Nanobody design against a PepSY domain-containing protein

The target was a PepSY domain-containing protein from Xanthomonadaceae, possibly just one domain of the full protein.

Target sequence: MHETTNFDSAAWKSQRGAKPLDNQRGAMVPALANLISEGMPRADVIGVLGEPDSSDAAKGVDVYELGVSDAGIDEEYYEVRYQDGRVASRRWSRR

The binder was a 113-residue nanobody (VHH), numbered here sequentially along its chain rather than by an antibody scheme.

Starting binder: EVQLVESGGGVVQPGGSLRLSCVASRISIRDHIMAWYRQTPGNQRDWLATISPESIPNYADSVKGRFTVSRDNAKNTVYLQMNSLRPEDTALYYCRDLNLGYWGQGTLVTVSS

The site took in the target's N-terminal stretch from Asn6 to Ser9, a loop from Asn34 to Pro41, a helix carrying Asp44, Gly47 and Val48, and Arg86 on a strand. The binder met it with all three CDRs and part of its framework.

Nothing was measured in a lab: the structures and the effect of every edit were computed. Each mutant was made from the template, meaning the best design so far, and replaced it only if predicted to be better.

1. Leu98 to Phe, within the binder's CDR3, was predicted to strongly disfavor binding. The leucine had rested against target Leu35 and Val48, a hydrophobic patch well matched to an aliphatic side chain. The mutant could not be placed on the target reliably, so a poor fit of the larger, rigid ring was only an inference.

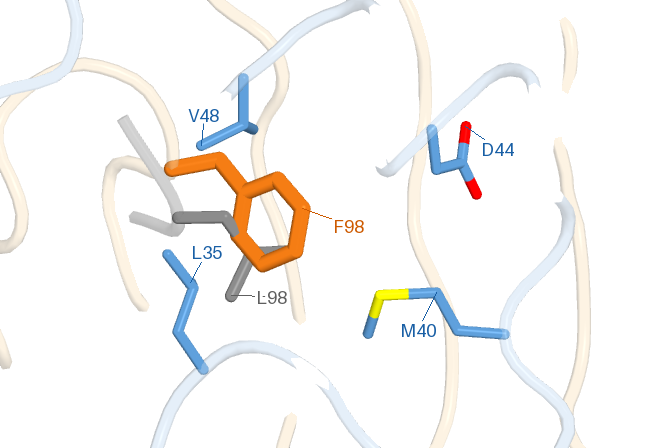
Leu98 to Phe near target Leu35, Met40, Asp44 and Val48, with the old side chain in gray, the new one in orange and target residues in blue. Throughout, dashed lines are the polar contacts of just the one model drawn; only those that persist from model to model count as bonds in the text.

2. With Gly101 to Leu in CDR3, the binder's modelled hold on the target loosened sharply. The glycine had only grazed target Phe7, and the mutant gave no trustworthy bound structure. There may have been no room for a side chain, or the loop may have needed glycine's backbone freedom.

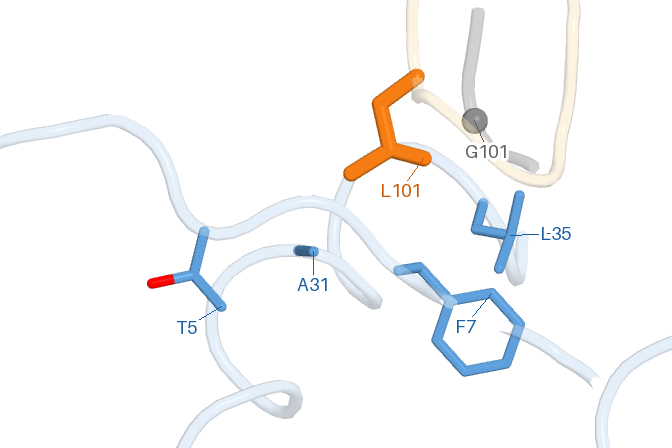
Gly101 to Leu, with target Thr5, Phe7, Ala31 and Leu35.

3. Following Leu100 to Arg in CDR3, predicted affinity increased relative to the template. The leucine had made only glancing contact with target Phe7 and Asp8, whereas the arginine lay against Asp8 and formed a salt bridge with it. A long, positive side chain seemed a better partner for that carboxylate than a hydrophobic one. This mutant became the template.

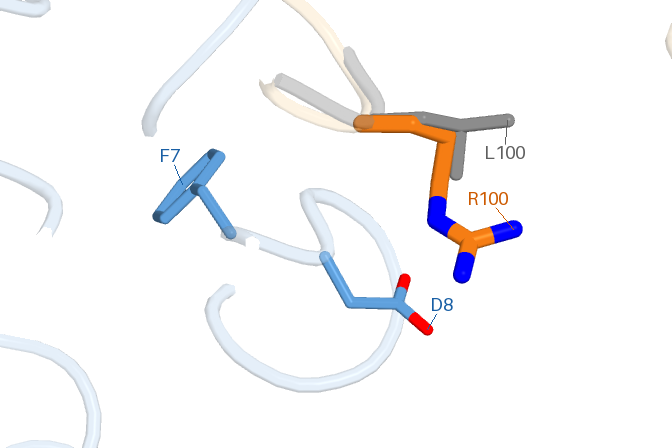
Leu100 to Arg, with target Phe7 and Asp8.

4. Modeling suggested that, upon Arg100 to Trp, the binder lost much of its affinity. The salt bridge and packing with target Asp8 disappeared, and the indole merely brushed Phe7 and Asp8. A new hydrogen bond from binder Tyr37 to the backbone of target Leu35 did not make up for it. Bulk was apparently no substitute for charge, and Arg100 stayed.

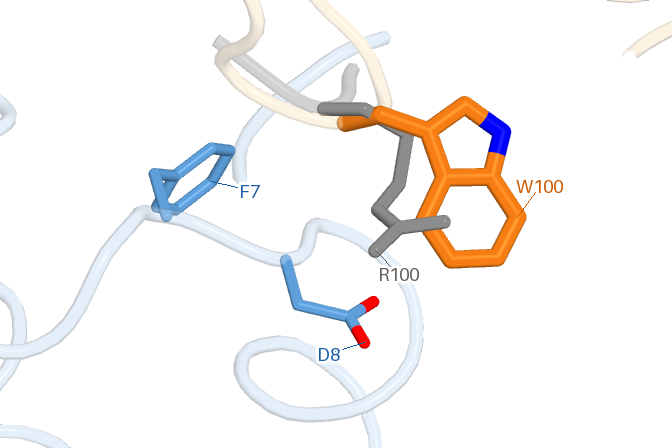
Arg100 to Trp, with target Phe7 and Asp8.

5. Ser52 to Glu in CDR2 weakened predicted binding. The serine had sat at the fringe of target Asp44, and the glutamate brought a second negative charge close to it, so repulsion was the likely cause. Binder Asn58 gained a hydrogen bond to Asp44, but binder Ile33 lost its packing there and binder Asn99 lost a hydrogen bond to target Ser9.

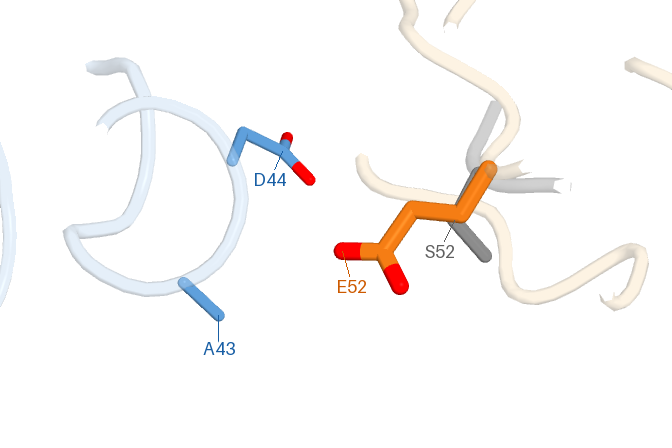
Ser52 to Glu, with target Ala43 and Asp44.

6. Put simply, Ile33 to Phe in CDR1 made the binder stick more tightly in the model. The isoleucine had touched target Asp44, Gly47 and Val48, while the ring settled on just Gly47 and Val48. Glycine leaves a flat, open spot on a helix, which plausibly suited an aromatic face.

The polar contacts shifted too. Binder Asn58 now packed against and hydrogen bonded to target Asp44, binder Thr50 gave up its bond to that residue, and binder Tyr37 gained one to target Ser37. This mutant, carrying Phe33 and Arg100, became the template.

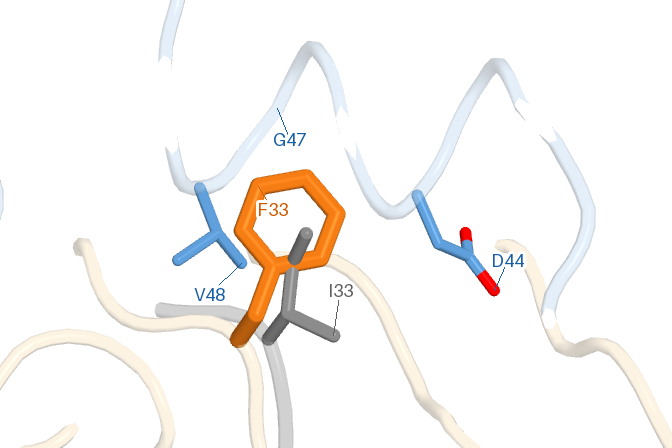
Ile33 to Phe, with target Asp44, Gly47 and Val48.

7. Asn99 to Ser in CDR3 had a roughly neutral influence on predicted binding. The asparagine had engaged target Ser9 through packing, a side-chain hydrogen bond and a backbone-to-backbone hydrogen bond. Serine kept only the backbone bond, suggesting that the side-chain contacts were dispensable. With no gain, the template kept Asn99.

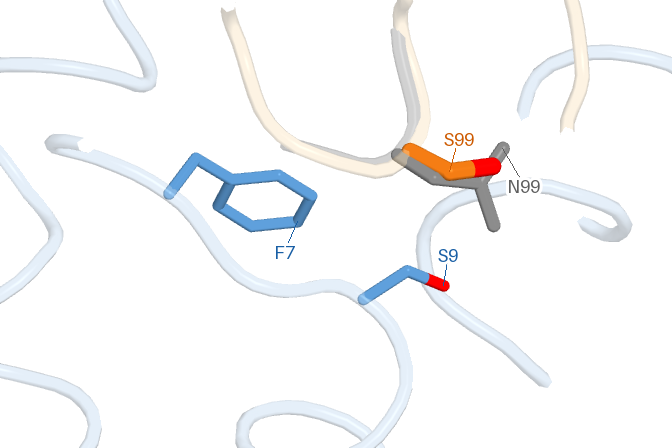
Asn99 to Ser, with target Phe7 and Ser9.

8. With Arg100 to Thr, the computed hold on the target loosened. In this template the arginine hydrogen bonded to the backbone of target Phe7 as well as pairing with Asp8. Threonine made a backbone-to-backbone bond with Phe7 but, being short and neutral, offered Asp8 nothing. Binder Tyr102 picked up packing and a hydrogen bond with target Asn6, which apparently could not replace the salt bridge.

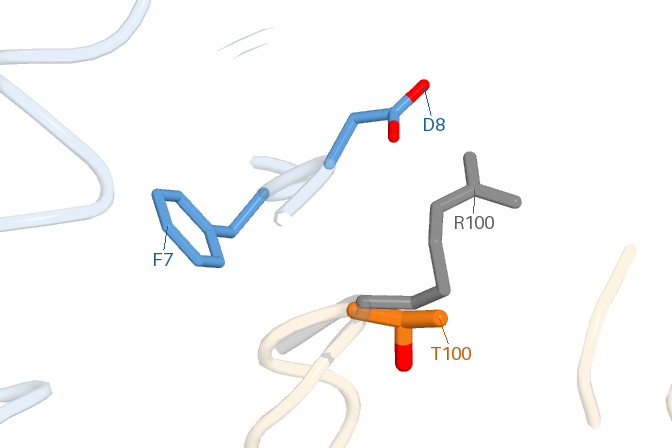
Arg100 to Thr, with target Phe7 and Asp8.

9. Following Leu98 to Phe, this time on the template with Phe33 and Arg100, predicted affinity decreased steeply. The ring kept the leucine's contacts with target Leu35 and Val48 and also reached Met40. Binder Phe33 gained contact with target Asp44, while binder Tyr37 lost its hydrogen bond to target Ser37. The ring may have wedged its neighbors out of position; in any case, touching more of the target did not mean a better fit.

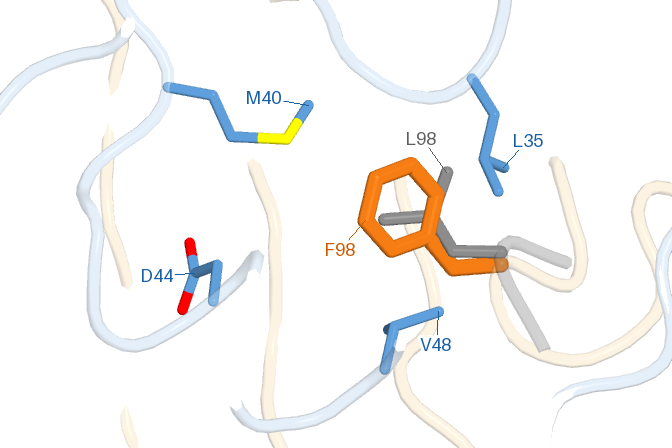
Leu98 to Phe, with target Leu35, Met40, Asp44 and Val48.

10. Modeling suggested that, upon Phe33 to Gly, the binder lost a great deal of affinity. With the ring gone from target Gly47 and Val48, the position made no lasting contact, and binder Asn58 stopped packing against target Asp44. The ring had probably both covered the helix and steadied the adjacent CDR2 contacts.

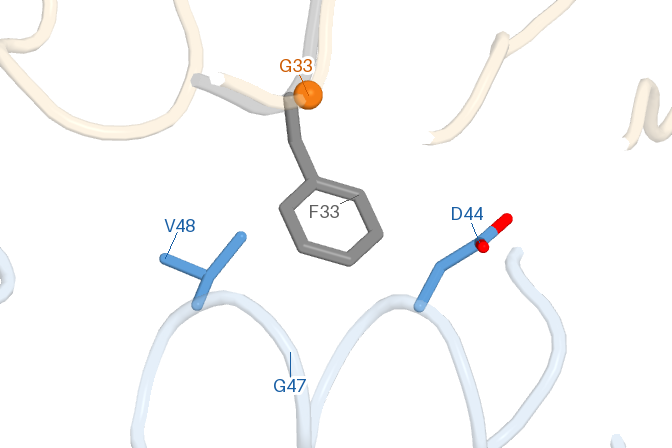
Phe33 to Gly, with target Asp44, Gly47 and Val48.

11. Asn58 to Lys in CDR2 greatly weakened predicted binding. The asparagine had nestled against target Pro41 and Asp44 and hydrogen bonded to the latter. Lysine kept only the Pro41 contact. A positive charge near an aspartate looks attractive on paper, but no salt bridge formed, perhaps because lysine was too long for a spot that the short amide fitted.

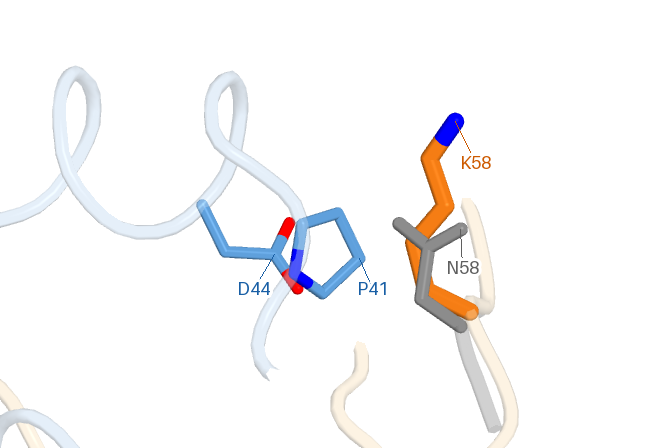
Asn58 to Lys, with target Pro41 and Asp44.

12. Asn99 to Thr made the binder stick less tightly, according to the prediction. Threonine retained the backbone bond and packing with target Ser9 but lost the side-chain hydrogen bond. Serine had lost that bond too at no evident cost, so the contacts did not explain the drop. Threonine's beta branch may have sat awkwardly in the loop.

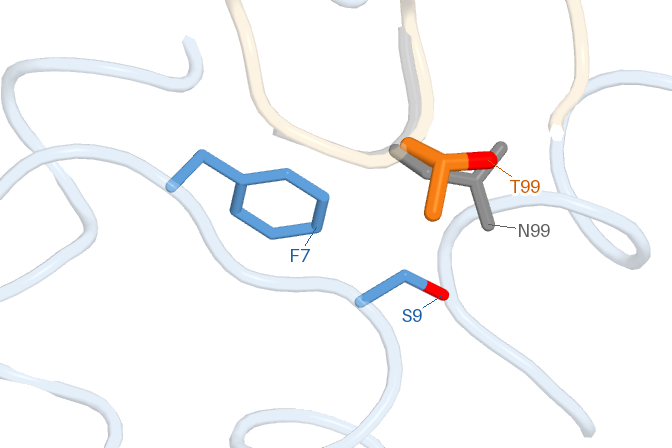
Asn99 to Thr, with target Phe7 and Ser9.

13. Phe33 to Ser was predicted to disfavor binding. Where the ring had covered target Gly47 and Val48, serine hardly reached Val48. The penalty was smaller than with glycine, but a small polar group still seemed a poor match for this nonpolar face of the helix.

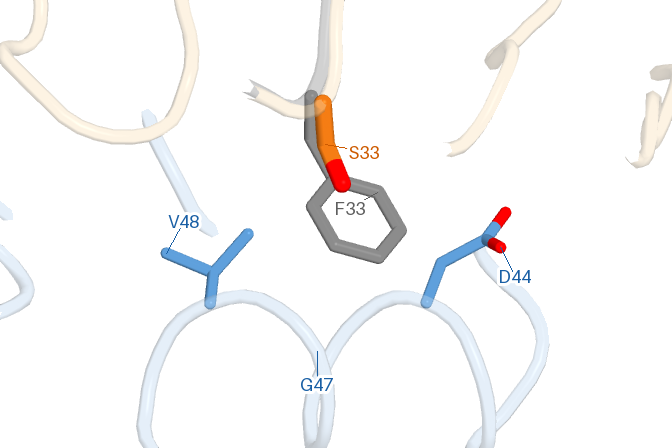
Phe33 to Ser, with target Asp44, Gly47 and Val48.

14. With Leu98 to Gly, the modelled hold on the target loosened drastically. The edit removed the side chain that had bridged target Leu35 and Val48, and no dependable binding pose emerged. Leu98 presumably served as a hydrophobic anchor, though added loop flexibility could also have contributed.

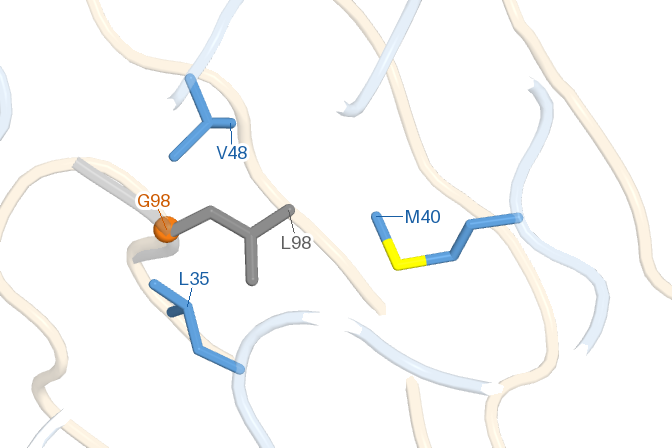
Leu98 to Gly, laid onto the earlier design's pose, with target Leu35, Met40 and Val48.

15. Following Leu98 to Val, predicted affinity fell far below the template's. Valine still touched target Leu35 and Val48, so the contacts alone did not account for the loss. It is shorter than leucine and branches closer to the backbone, and may have filled the space less snugly. Together with the phenylalanine and glycine mutants, this pointed to a need for leucine's particular size and shape.

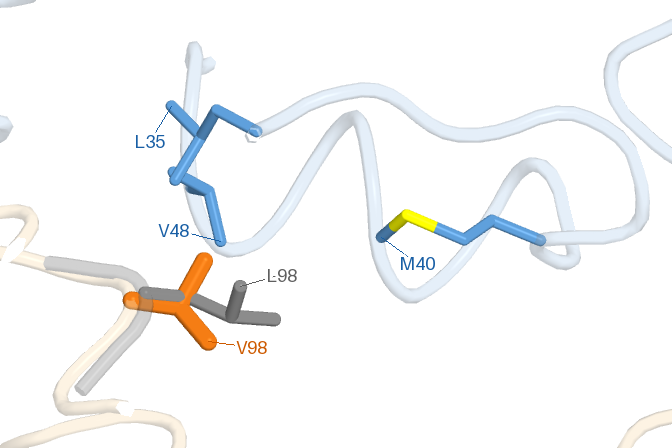
Leu98 to Val, with target Leu35, Met40 and Val48.

16. Modeling suggested that, upon Phe33 to Leu, the binder lost affinity. Leucine stayed on target Val48 but traded Gly47 for Asp44. Binder Thr50 regained its hydrogen bond to Asp44, while binder Asn58 lost its packing on Asp44 and binder Leu98 lost its packing on Val48. As with the original isoleucine, an aliphatic side chain seemed unable to do everything the flat ring did.

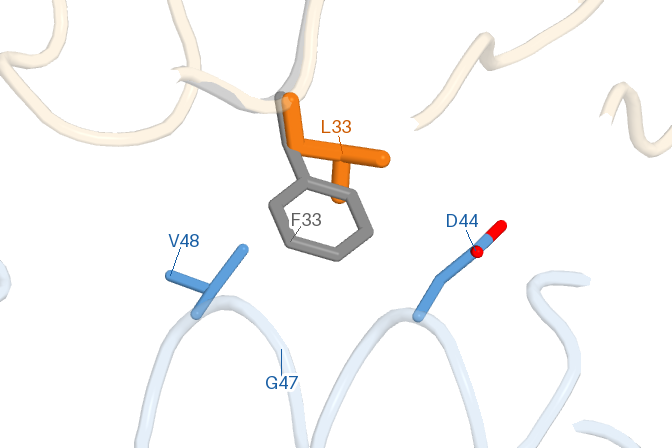
Phe33 to Leu, with target Asp44, Gly47 and Val48.

17. Phe33 to Tyr had essentially no effect on predicted binding. Tyrosine lay on target Gly47 and Val48 just as phenylalanine had, and its hydroxyl added no contact. That supported the idea that the aromatic ring was what counted. The template kept Phe33.

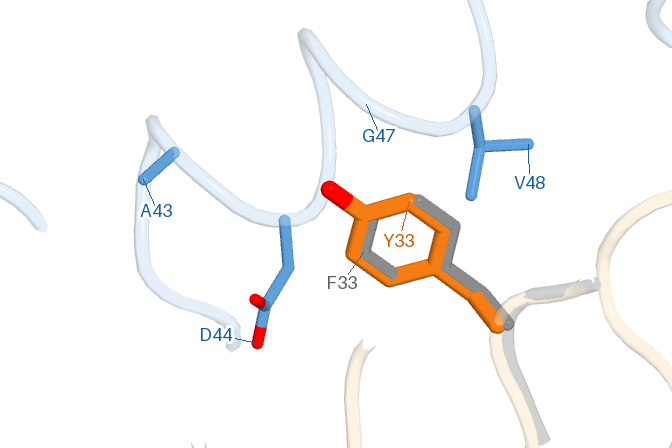
Phe33 to Tyr, with target Ala43, Asp44, Gly47 and Val48.

18. Put simply, Arg100 to Leu, which restored the starting residue, made the binder stick less tightly in the model. Leucine packed against target Asp8 but could supply neither the salt bridge nor the hydrogen bond to the Phe7 backbone. Arginine's advantage therefore held with Phe33 present, and appeared to come from its charged, hydrogen-bonding tip.

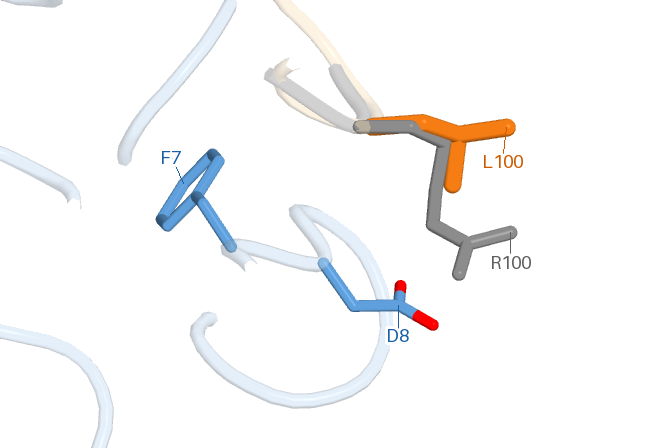
Arg100 to Leu, with target Phe7 and Asp8.

19. Tyr102 to His, at the end of CDR3, was about neutral for predicted binding. The tyrosine had only skimmed target Asn6, and the histidine made no persistent contact. There was evidently little to lose at this edge of the interface, and the template kept Tyr102.

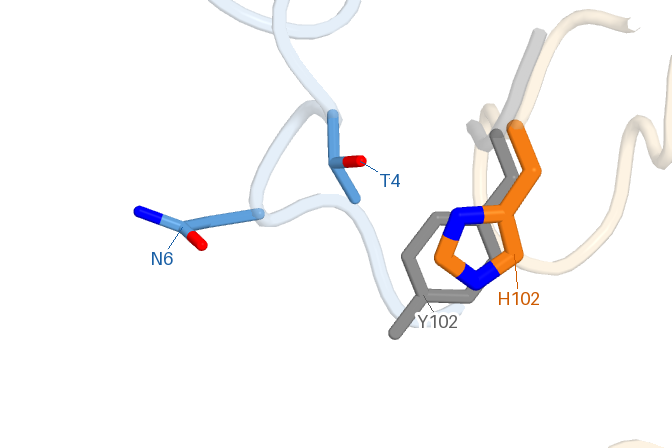
Tyr102 to His, with target Thr4 and Asn6.

The best design overall was mutant 6, which combined Leu100 to Arg with Ile33 to Phe. It was predicted to bind far better than the starting design, and its interface was modelled with confidence.

Final binder: EVQLVESGGGVVQPGGSLRLSCVASRISIRDHFMAWYRQTPGNQRDWLATISPESIPNYADSVKGRFTVSRDNAKNTVYLQMNSLRPEDTALYYCRDLNRGYWGQGTLVTVSS

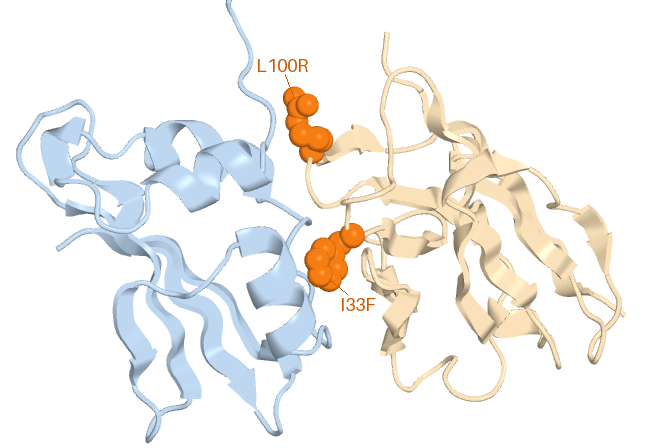
The whole final complex, with the target in pale blue, the binder in pale orange and the changed side chains, Phe33 and Arg100, as orange spheres.

For this target, the predictions favored a closely fitted hydrophobic center with well-placed polar contacts around it. On the binder, that meant leucine at 98 against target Leu35 and Val48, phenylalanine or tyrosine at 33 over target Gly47 and Val48, arginine at 100 paired with target Asp8, and asparagine at 58 bonded to target Asp44. Position 99 bonded to target Ser9 through its backbone and accepted asparagine or serine, while 102 accepted tyrosine or histidine.

Other binder residues supported the interface but were never edited, so their preferences remained unknown. Tyr37, Trp47 and Arg96 met the target's Asn34 to Pro41 loop, Thr50 lay against target Asp44, and the backbone of Tyr59 bonded to target Arg86.

The predictions argued against making binder position 98 larger or smaller, putting small or aliphatic residues at 33, and giving up the charge at 100. They also disfavored glutamate at 52 beside target Asp44, lysine at 58, threonine at 99 and leucine in place of Gly101.